# Interface changes in an antibody Fv against ribosomal protein bS6

The target was small ribosomal subunit protein bS6 from Chloroflexota.

Target sequence: MREYELTYIVRPDIDDEAVATVASRVEQTITANGGRVLKSTSWGKRRLAYPIRRYNEGTYILLRAEMADRAIREVERQLKLSEDVIRHLLVRVEEPEAAEAAVPPEPPAQPEAPAE

Starting Fv, each chain numbered sequentially: VH: EVKLHQSGAELVNPGASVKISCKAPGYISNFPKTEWVKQRPGHGLEWIGEINRKRGITNYNEKFKDKATFTADTSSNTAYMQLSSLTSDDSAVYYCAKGLYAYWGQGTTVTVSS VL: DIELTQSPSSMYASLGERVTITCKASQDIDDDLNWFQQKPGKSPKTLIYHADFLNDGVPSRFSGSGSGQDYSLIISSLEFEDMGIYYCLQLLGNVDTFGGGTKLELK

Predicted structure:
């Protein structure tokens, strides 16, 4: 079981209740597969570096969790099949959450943006 | 193994319209978006557009905005594509897909007599 | 529109060989790429979604790799049932687009 940082971007054109439902489902997938959610924070709606599927912005959610291979696979499956999550990035944390006050102040680096 | 079920083949005259159905079984119906794709013999595949029945949103490829019309019936978990003013260029196999293309229909062949 | 260029357009391989098919995008598509197989007269069957995630029921000899603009589908040990045409598909752009296909034939 290792600690992970998951950043995912929810399409901007759904209301706060629908965003909360998406977030709740991600957390449920983690816990149902033996993981533990440490923290989940919305960074709110932000502009994207480039359009994704006609969206120029999205709601960023940052989640820290402890997961093993099963939970990782199921979360990845859920996010890759989600029609409401337009992007996600899962990164392994090298230092455990309990040892430091790590707060990711920025979303992960964006992929190479297409020219506009 | 798990497939969307599409309506059967159509043979039609130029200028006519056809309506193709796409029904999702079981849990696949929980994916509200349906993608529509055209495949012509010896050519690549072309995205026609999509309908999201939960959001009431349609997106059309500009090439097909005057050709295709999407509707859906939530009670039967069925999406529809109507193709209008048919010409020989519309002769193709048409597919639906759901779950961001994880699941495909069996295809519907449309043949426009010329 | 984002163009996808598949290579090769066709190839021959023997049973048991490792096969690699490539797909190059005209811009970074951030792993938003599927691979599917289509046999003559049959509907597509998705093998890989999101660049490297194996679809349910697909044999483990299939895998995907790549990032940015360059993606590959790998068959670790070719079997007779793997004959057909393989396509890549991207979902990042405003218009979903498809590769031209790679026809895989047994030698």
């Amino acid at each position: 079981m290792r600690e992970y940082e998951l950043t995912y971007i929810v399409r901007p054109d759904i209301d706060d209740e629908a965003v909360a439902t998406v977030a709740s489902r991600v957390e449920q997938t983690i816990t149902a597969n033996g993981g533990r959610v440490l923290k989940s924070t919305s960074w709110g709606k932000r502009r994207l570096a480039y359009p994704i599927r006609r969206y120029n912005e999205g709601t960023y959610i940052l989640l820290r969790a402890e997961m093993a291979d099963r939970a990782i696979r199921e979360v990845e499956r859920q996010l890759k099949l989600s029609e409401d999550v337009i992007r996600h990035l899962l990164v392994r944390v090298e230092e455990p959450e309990a040892a430091e006050a790590a707060v990711p102040p920025e979303p992960p680096a964006q992929p190479e943006a297409p020219a506009e | 193994e798990v497939k969307l079920h599409q309506s059967g083949a159509e043979l039609v005259n130029p200028g006519a319209s056809v309506k193709i159905s796409c029904k999702a079984p079981g849990y696949i119906s929980n994916f509200p978006k349906t993608e529509w794709v055209k495949q012509r013999p010896g050519h690549g595949l072309e995205w026609i557009g999509e309908i999201n029945r939960k959001r009431g949103i349609t997106n059309y490829n500009e090439k097909f905005k005057d050709k295709a019309t999407f509707t859906a019936d939530t009670s039967s978990n069925t999406a529809y594509m109507q193709l209008s003013s048919l010409t020989s260029d519309d002769s193709a196999v048409y597919y639906c897909a759901k779950g961001l293309y994880a699941y495909w229909g069996q295809g519907t062949t449309v043949t426009v007599s010329s | 529109d984002i163009e996808l260029t598949q290579s090769p357009s066709s190839m021959y391989a023997s049973l048991g060989e490792r096969v690699t098919i490539t797909c190059k995008a005209s811009q970074d598509i951030d792993d938003d790429l599927n691979w599917f197989q289509q046999k003559p007269g049959k509907s597509p069957k998705t093998l890989i979604y999101h660049a490297d995630f194996l679809n349910d029921g697909v044999p483990s000899r299939f895998s995907g790799s790549g990032s940015g603009q360059d993606y590959s589908l790998i068959i670790s040990s070719l079997e007779f049932e793997d004959m057909g045409i393989y396509y890549c598909l991207q979902l990042l752009g405003n218009v979903d687009t498809f590769g031209g296909g790679t026809k895989l034939e047994l030698k």

All structures and effects on binding were computational predictions, not measurements.

## 1. Heavy Pro32Asn and light Gln27Ile

Heavy Pro32, in CDR-H1, rested against target Glu83, while light Gln27 had no lasting contact. Built from the starting design, the variant was predicted to bind neither more strongly nor more weakly, and was set aside. Heavy Asn32 formed a backbone hydrogen bond with Glu83, but heavy Leu100 stopped packing there, perhaps an even trade.

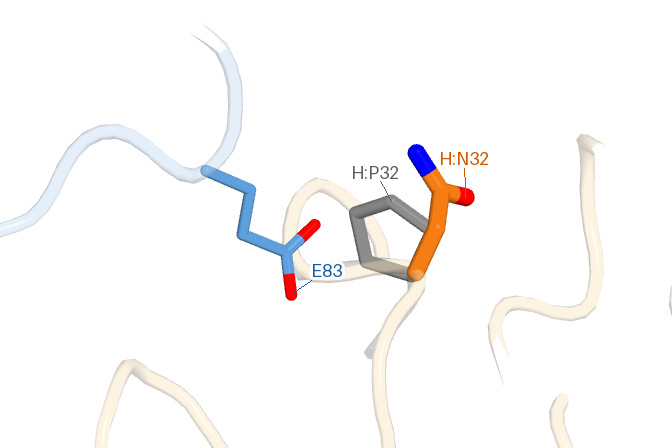
Heavy Pro32Asn beside target Glu83, with the old side chain gray, the new one orange and the target blue. Dashes in these pictures mark polar contacts in a single prediction; the text follows the consensus of the predictions, so the two can differ.

## 2. Heavy Pro32Tyr and light His50Gln

Heavy Pro32 lay against target Glu83, and light His50 against target Lys80. The modelled effect on binding was neutral, so the starting design remained the incumbent. Both replacements gained backbone hydrogen bonds with those partners, possibly offset by losses elsewhere, including light Leu91's bond to target Arg53.

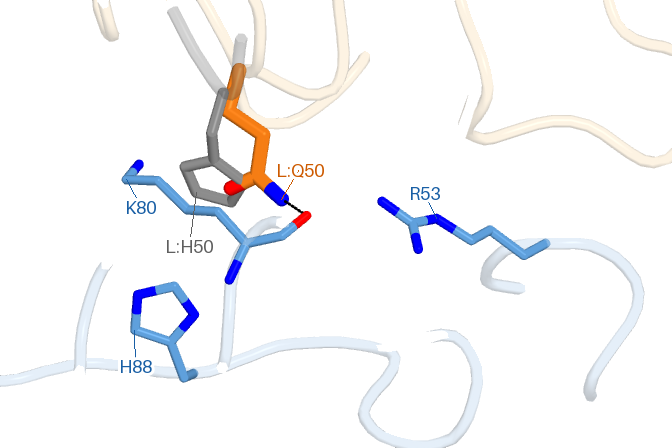
Light His50Gln with target Arg53, Lys80 and His88.

## 3. Heavy Asn52Asp

Heavy Asn52, in CDR-H2, only grazed target Arg11 and Glu83. The mutant was expected to bind more avidly and became the incumbent. Heavy Asp52 formed a salt bridge with Arg11. Adding negative charge with little change in shape probably suited this loop arginine, which also faced the positive heavy Arg55.

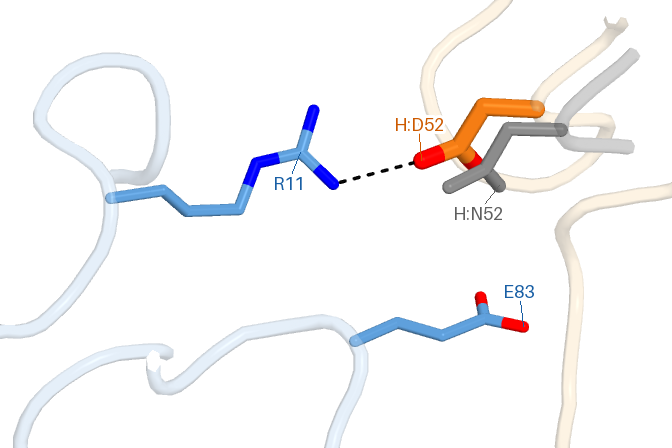
Heavy Asn52Asp with target Arg11 and Glu83.

## 4. Heavy Ile57Val and light Asp32Val

Heavy Ile57 brushed target Arg11 and Asp13, and light Asp32 formed a salt bridge with target Arg53. The variant was the weaker predicted binder and was dropped. Heavy Val57 lost contact, and light Val32 scarcely reached Arg53. Losing that bridge with no replacement may have mattered, although the changes were not separated.

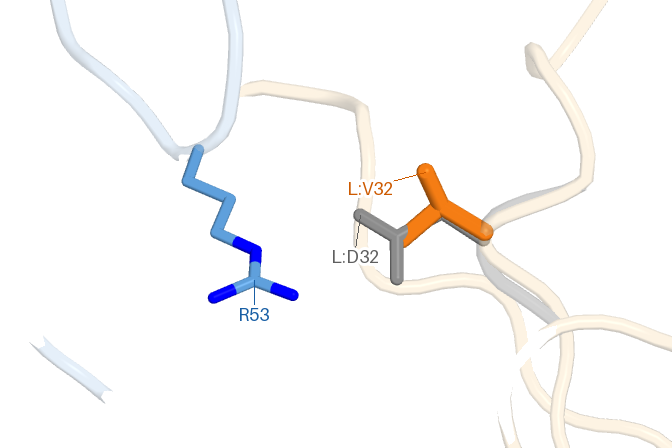
Light Asp32Val beside target Arg53.

## 5. Light Phe53Arg

Light Phe53, in CDR-L2, lay against Arg77 and Lys80 on a target helix. The computed effect on binding was strongly negative, and the incumbent stood. The complex could not be modelled reliably, but repulsion between the new arginine and these basic residues was a plausible cause.

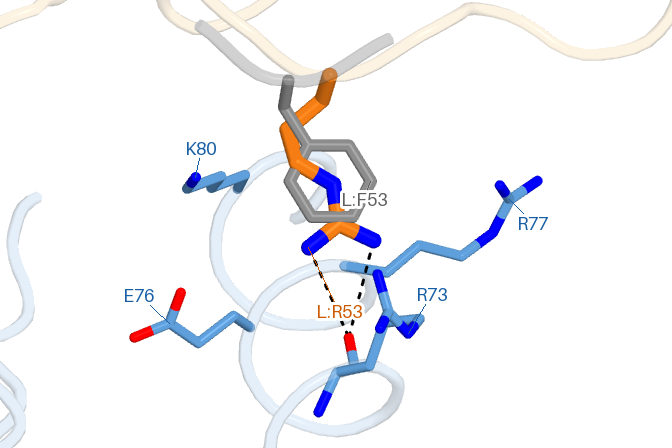
Light Phe53Arg with target Arg73, Glu76, Arg77 and Lys80.

## 6. Heavy Arg55Tyr, light Asp30Thr and light Leu91Thr

Heavy Arg55 bridged to target Asp84 and touched Ile14, close to the like-charged Arg11. Light Asp30 bonded to target Tyr50 and Arg87, and light Leu91 skimmed target Arg53. The mutant was expected to bind much as the incumbent did and was not kept. Heavy Tyr55 packed against target Arg11, Ile14 and Ala18, and light Thr30 hydrogen-bonded to Arg87. Other binder acids replaced light Asp32 at Arg53, perhaps compensating for the lost salt bridges.

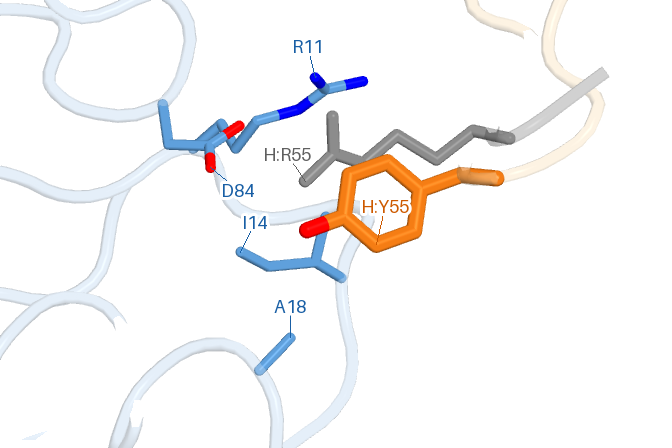
Heavy Arg55Tyr with target Arg11, Ile14, Ala18 and Asp84.

## 7. Light Asp52Pro and light Leu92Gly

Light Asp52 paired with target Lys80. Light Leu92, in CDR-L3, packed against target Tyr50 and Ile52 and made a main-chain hydrogen bond with Arg53. The variant was modelled as the weaker binder and was discarded. Glycine preserved the main-chain bond but not the packing, and proline gave up the salt bridge. Either loss could have been responsible.

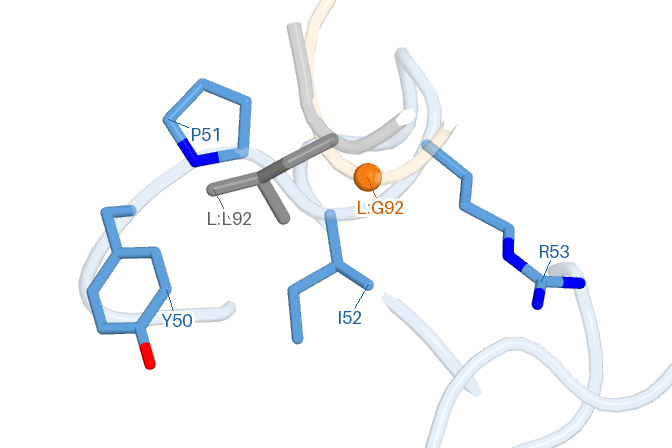
Light Leu92Gly with target Tyr50, Pro51, Ile52 and Arg53.

## 8. Heavy Leu100Glu and light Phe53Asn

Heavy Leu100, in CDR-H3, touched target Glu83, while light Phe53 covered target Arg77 and Lys80. The predicted effect on binding was sharply negative, leaving the incumbent in place. No trustworthy binding geometry emerged. A carboxylate beside Glu83 may have been repelled, but the asparagine could also have contributed.

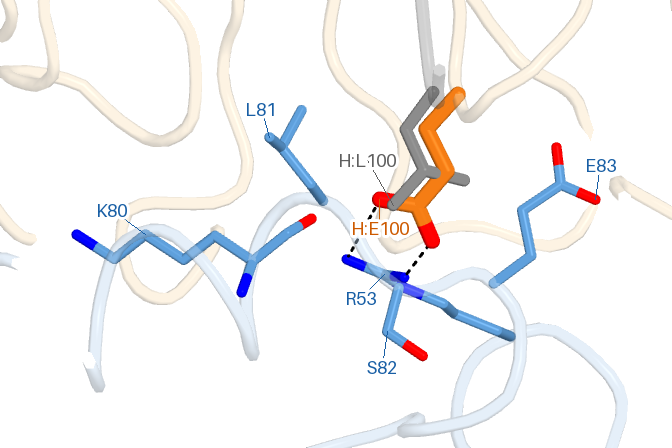
Heavy Leu100Glu with target Arg53, Lys80, Leu81, Ser82 and Glu83.

## 9. Light Phe53Ser, light Leu92Glu and light Asn94Ala

Light Phe53 contacted target Arg77 and Lys80, light Leu92 target Tyr50, Ile52 and Arg53, and light Asn94 target Arg54. The mutant was expected to bind more avidly, and all three changes were carried forward. Light Ser53 hydrogen-bonded to Lys80, light Glu92 added a salt bridge with target Arg87, and light Ala94 made backbone bonds with Arg53 and Arg54. Polar partners apparently suited these basic residues, though no single change could be credited.

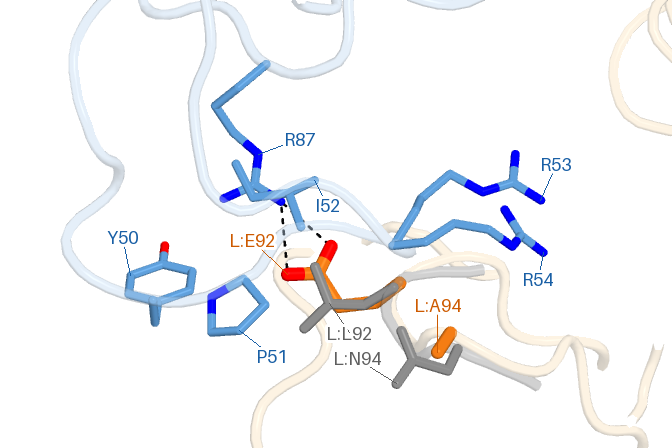
Light Leu92Glu and Asn94Ala with target Ile52, Arg53, Arg54 and Arg87.

## 10. Light Asp30Asn and light His50Leu

Light Asp30 formed a salt bridge with Arg87 on a target strand, and light His50 leaned on target Lys80. The variant was by far the weaker predicted binder and was rejected. Both replacements still packed, but the bridge disappeared, as did light Ala94's main-chain bond with target Arg53. Since round 6 had tolerated losing this aspartate amid other changes, charge alone might not explain the drop.

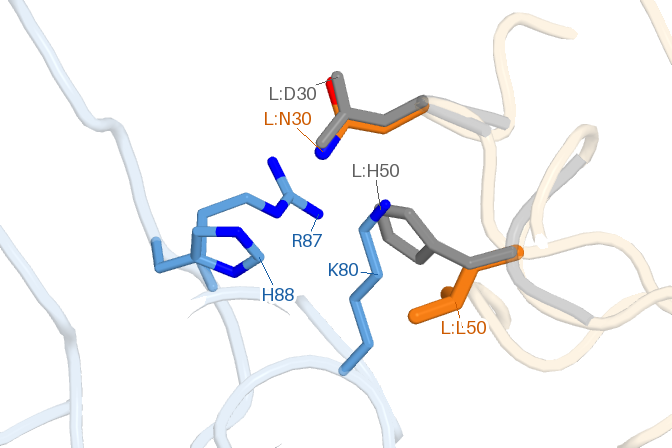
Light Asp30Asn and His50Leu with target Lys80, Arg87 and His88.

## 11. Heavy Pro32Ser and heavy Lys33Leu

Heavy Pro32 now only grazed target Glu83. Heavy Lys33 packed and hydrogen-bonded there, but sat near target Arg11, Arg53 and Arg54. The modelled effect on binding was positive, giving a new incumbent. Heavy Leu33 kept the Glu83 contacts without the positive charge, and heavy Ser32 added a backbone bond. Similar bonds had accompanied no gain in rounds 1 and 2, making relief of repulsion the likelier explanation.

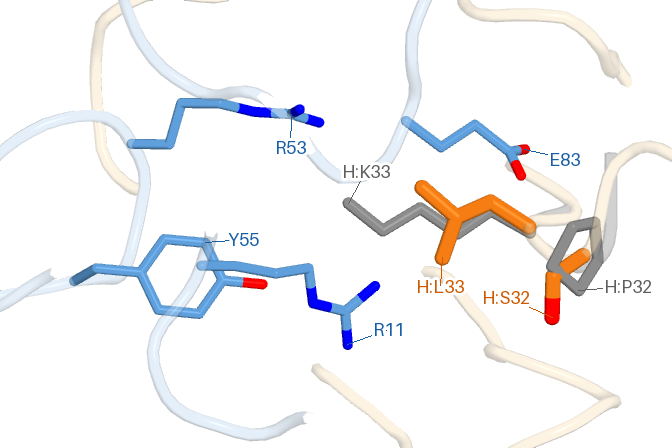
Heavy Lys33Leu and Pro32Ser with target Arg11, Arg53, Tyr55 and Glu83.

## 12. Light Leu91Asp and light Glu92Leu

Light Leu91 hardly touched target Arg53, whereas light Glu92 bonded to its main chain and bridged to target Arg87. The mutant was expected to bind less avidly and was not retained. Light Asp91 gained a salt bridge with Arg53, and light Leu92 packed against target Ile52. These gains were probably outweighed by lost bridges to target Arg87, Lys80 and Arg54.

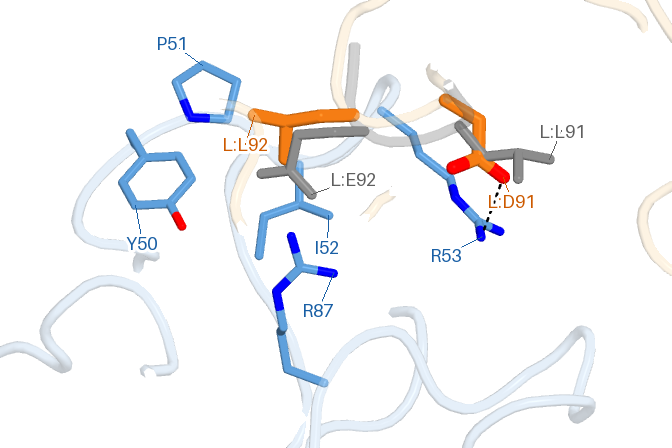
Light Glu92Leu and Leu91Asp with target Ile52, Arg53 and Arg87.

## 13. Heavy Ser32Asn, heavy Arg55Ser and heavy Leu100Phe

Heavy Ser32 bonded to target Glu83, heavy Arg55 engaged target Ile14 and Asp84, and heavy Leu100 sat loosely by target Arg53 and Lys80 through Glu83. The variant was computed to be a much weaker binder and was abandoned. Heavy Asn32 kept the backbone bond, heavy Phe100 packed against Arg53 and Glu83, and heavy Ser55 lost both arginine contacts. Unlike the earlier tyrosine, serine offered no substitute packing, which may have contributed.

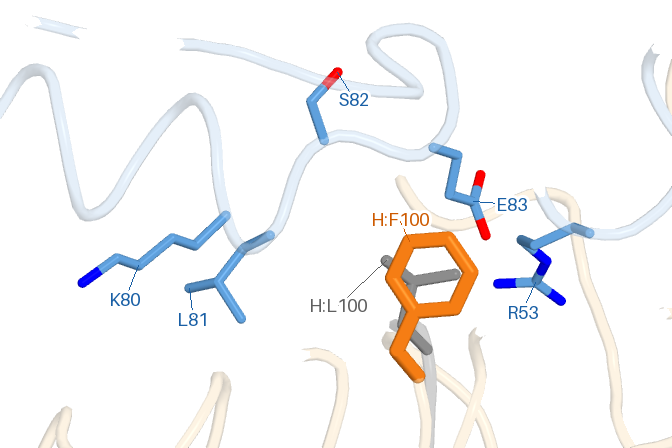
Heavy Leu100Phe with target Arg53, Lys80, Leu81, Ser82 and Glu83.

## 14. Heavy Ser32Arg, light Tyr49Thr and light Glu92Arg

Heavy Ser32 bonded to target Glu83, the framework residue light Tyr49 lay over target Lys80 and Leu81, and light Glu92 paired with target Arg87. The predicted effect on binding was severely negative, so the incumbent stayed. Heavy Arg32 bridged to target Asp84, but light Thr49 lost the helix, and bridges to target Arg77 and Lys80 vanished. Light Arg92 also brought like charge beside Arg87. Both the loosened helix and this repulsion probably counted.

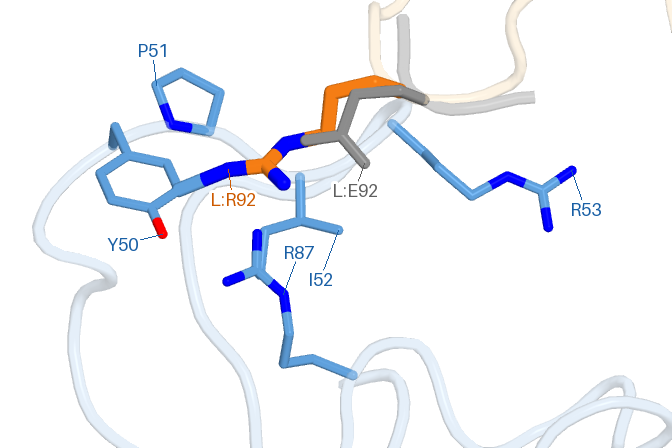
Light Glu92Arg with target Tyr50, Ile52, Arg53 and Arg87.

## 15. Heavy Thr34Val and light Asp32Ser

Neither heavy Thr34 nor, by this stage, light Asp32 held a persistent target contact. The mutant was expected to bind more avidly and replaced the incumbent. The new residues made no steady contact either, so any benefit was presumably indirect. Heavy Glu35 gained a bridge to target Arg54, while heavy Lys98 and Gly99 took over from heavy Phe31 and Ser32 at target Glu83.

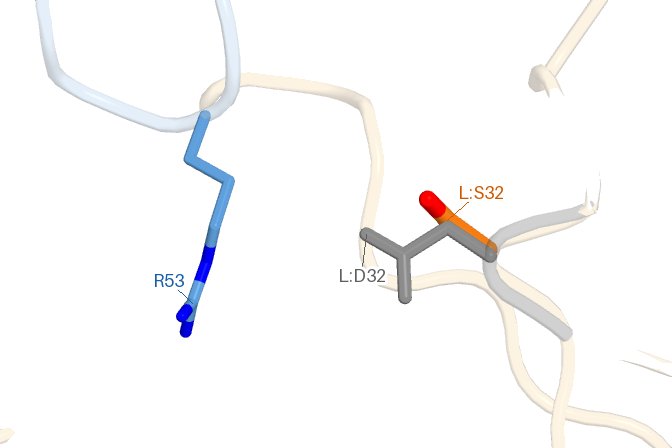
Light Asp32Ser near target Arg53.

## 16. Heavy Gly99Lys and light Glu92Trp

Heavy Gly99 made a backbone hydrogen bond with target Glu83, and light Glu92 bridged to target Arg87. The variant was the weaker predicted binder and was not adopted. Heavy Lys99 touched target Leu81 but approached the like-charged Arg77, and the heavy Lys98 and Glu35 bridges were lost. Light Trp92 packed against target Ile52 and Arg87, apparently too little to make up for the lost charge pairs.

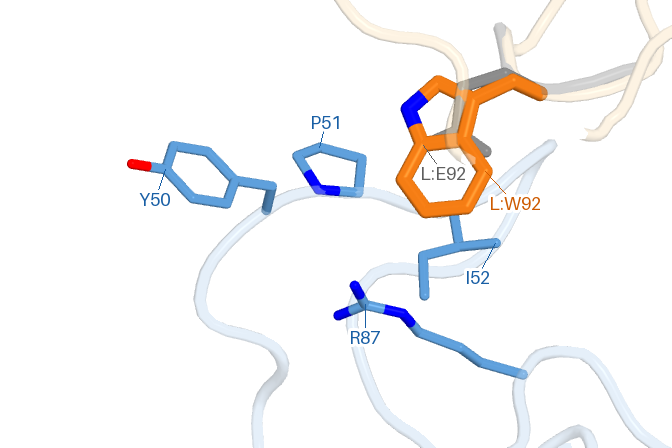
Light Glu92Trp with target Tyr50, Pro51, Ile52 and Arg87.

## The best design

The round 15 design was best overall, with a confidently modelled interface and far stronger predicted binding than the start. It carried heavy Pro32Ser, Lys33Leu, Thr34Val and Asn52Asp, and light Asp32Ser, Phe53Ser, Leu92Glu and Asn94Ala.

Final Fv: VH: EVKLHQSGAELVNPGASVKISCKAPGYISNFSLVEWVKQRPGHGLEWIGEIDRKRGITNYNEKFKDKATFTADTSSNTAYMQLSSLTSDDSAVYYCAKGLYAYWGQGTTVTVSS VL: DIELTQSPSSMYASLGERVTITCKASQDIDDSLNWFQQKPGKSPKTLIYHADSLNDGVPSRFSGSGSGQDYSLIISSLEFEDMGIYYCLQLEGAVDTFGGGTKLELK

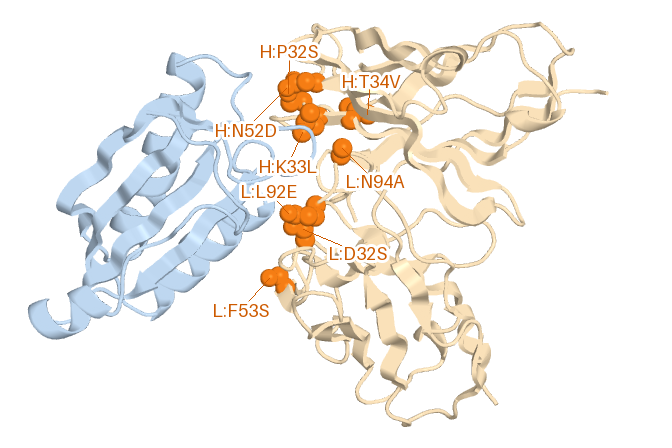
The final complex, with the target pale blue, the binder pale orange and the changed side chains as orange spheres.

## What the target wanted from a binder

The predictions favored acidic partners for a largely basic surface. Heavy Asp52 met target Arg11, the only gain traced to a single change. Heavy Glu50 engaged target Arg53 and Arg54, with heavy Glu35 and light Asp96 also at Arg54. Light Asp30 and Glu92 held target Arg87, and light Asp56 and Asp52 held target Arg77 and Lys80, respectively.

Around these, the models favored aromatic packing from light Tyr49 on the target helix, a small polar serine at light 53, and backbone bonds from light 92 and 94 to the target's Arg53–Arg54 loop. Target Glu83 was served by leucines at heavy 33 and 100, glycine at heavy 99 and lysine at heavy 98, while heavy Arg55 paired with target Asp84.

Positive charge fared poorly at light 53 and, alongside other changes, at light 92 and heavy 33 and 99. Variants that replaced heavy Leu100 or light Glu92 also fell behind, though never in isolation. The predictions thus favored keeping basic side chains away from the target's arginines and lysine, reserving them for its acidic residues.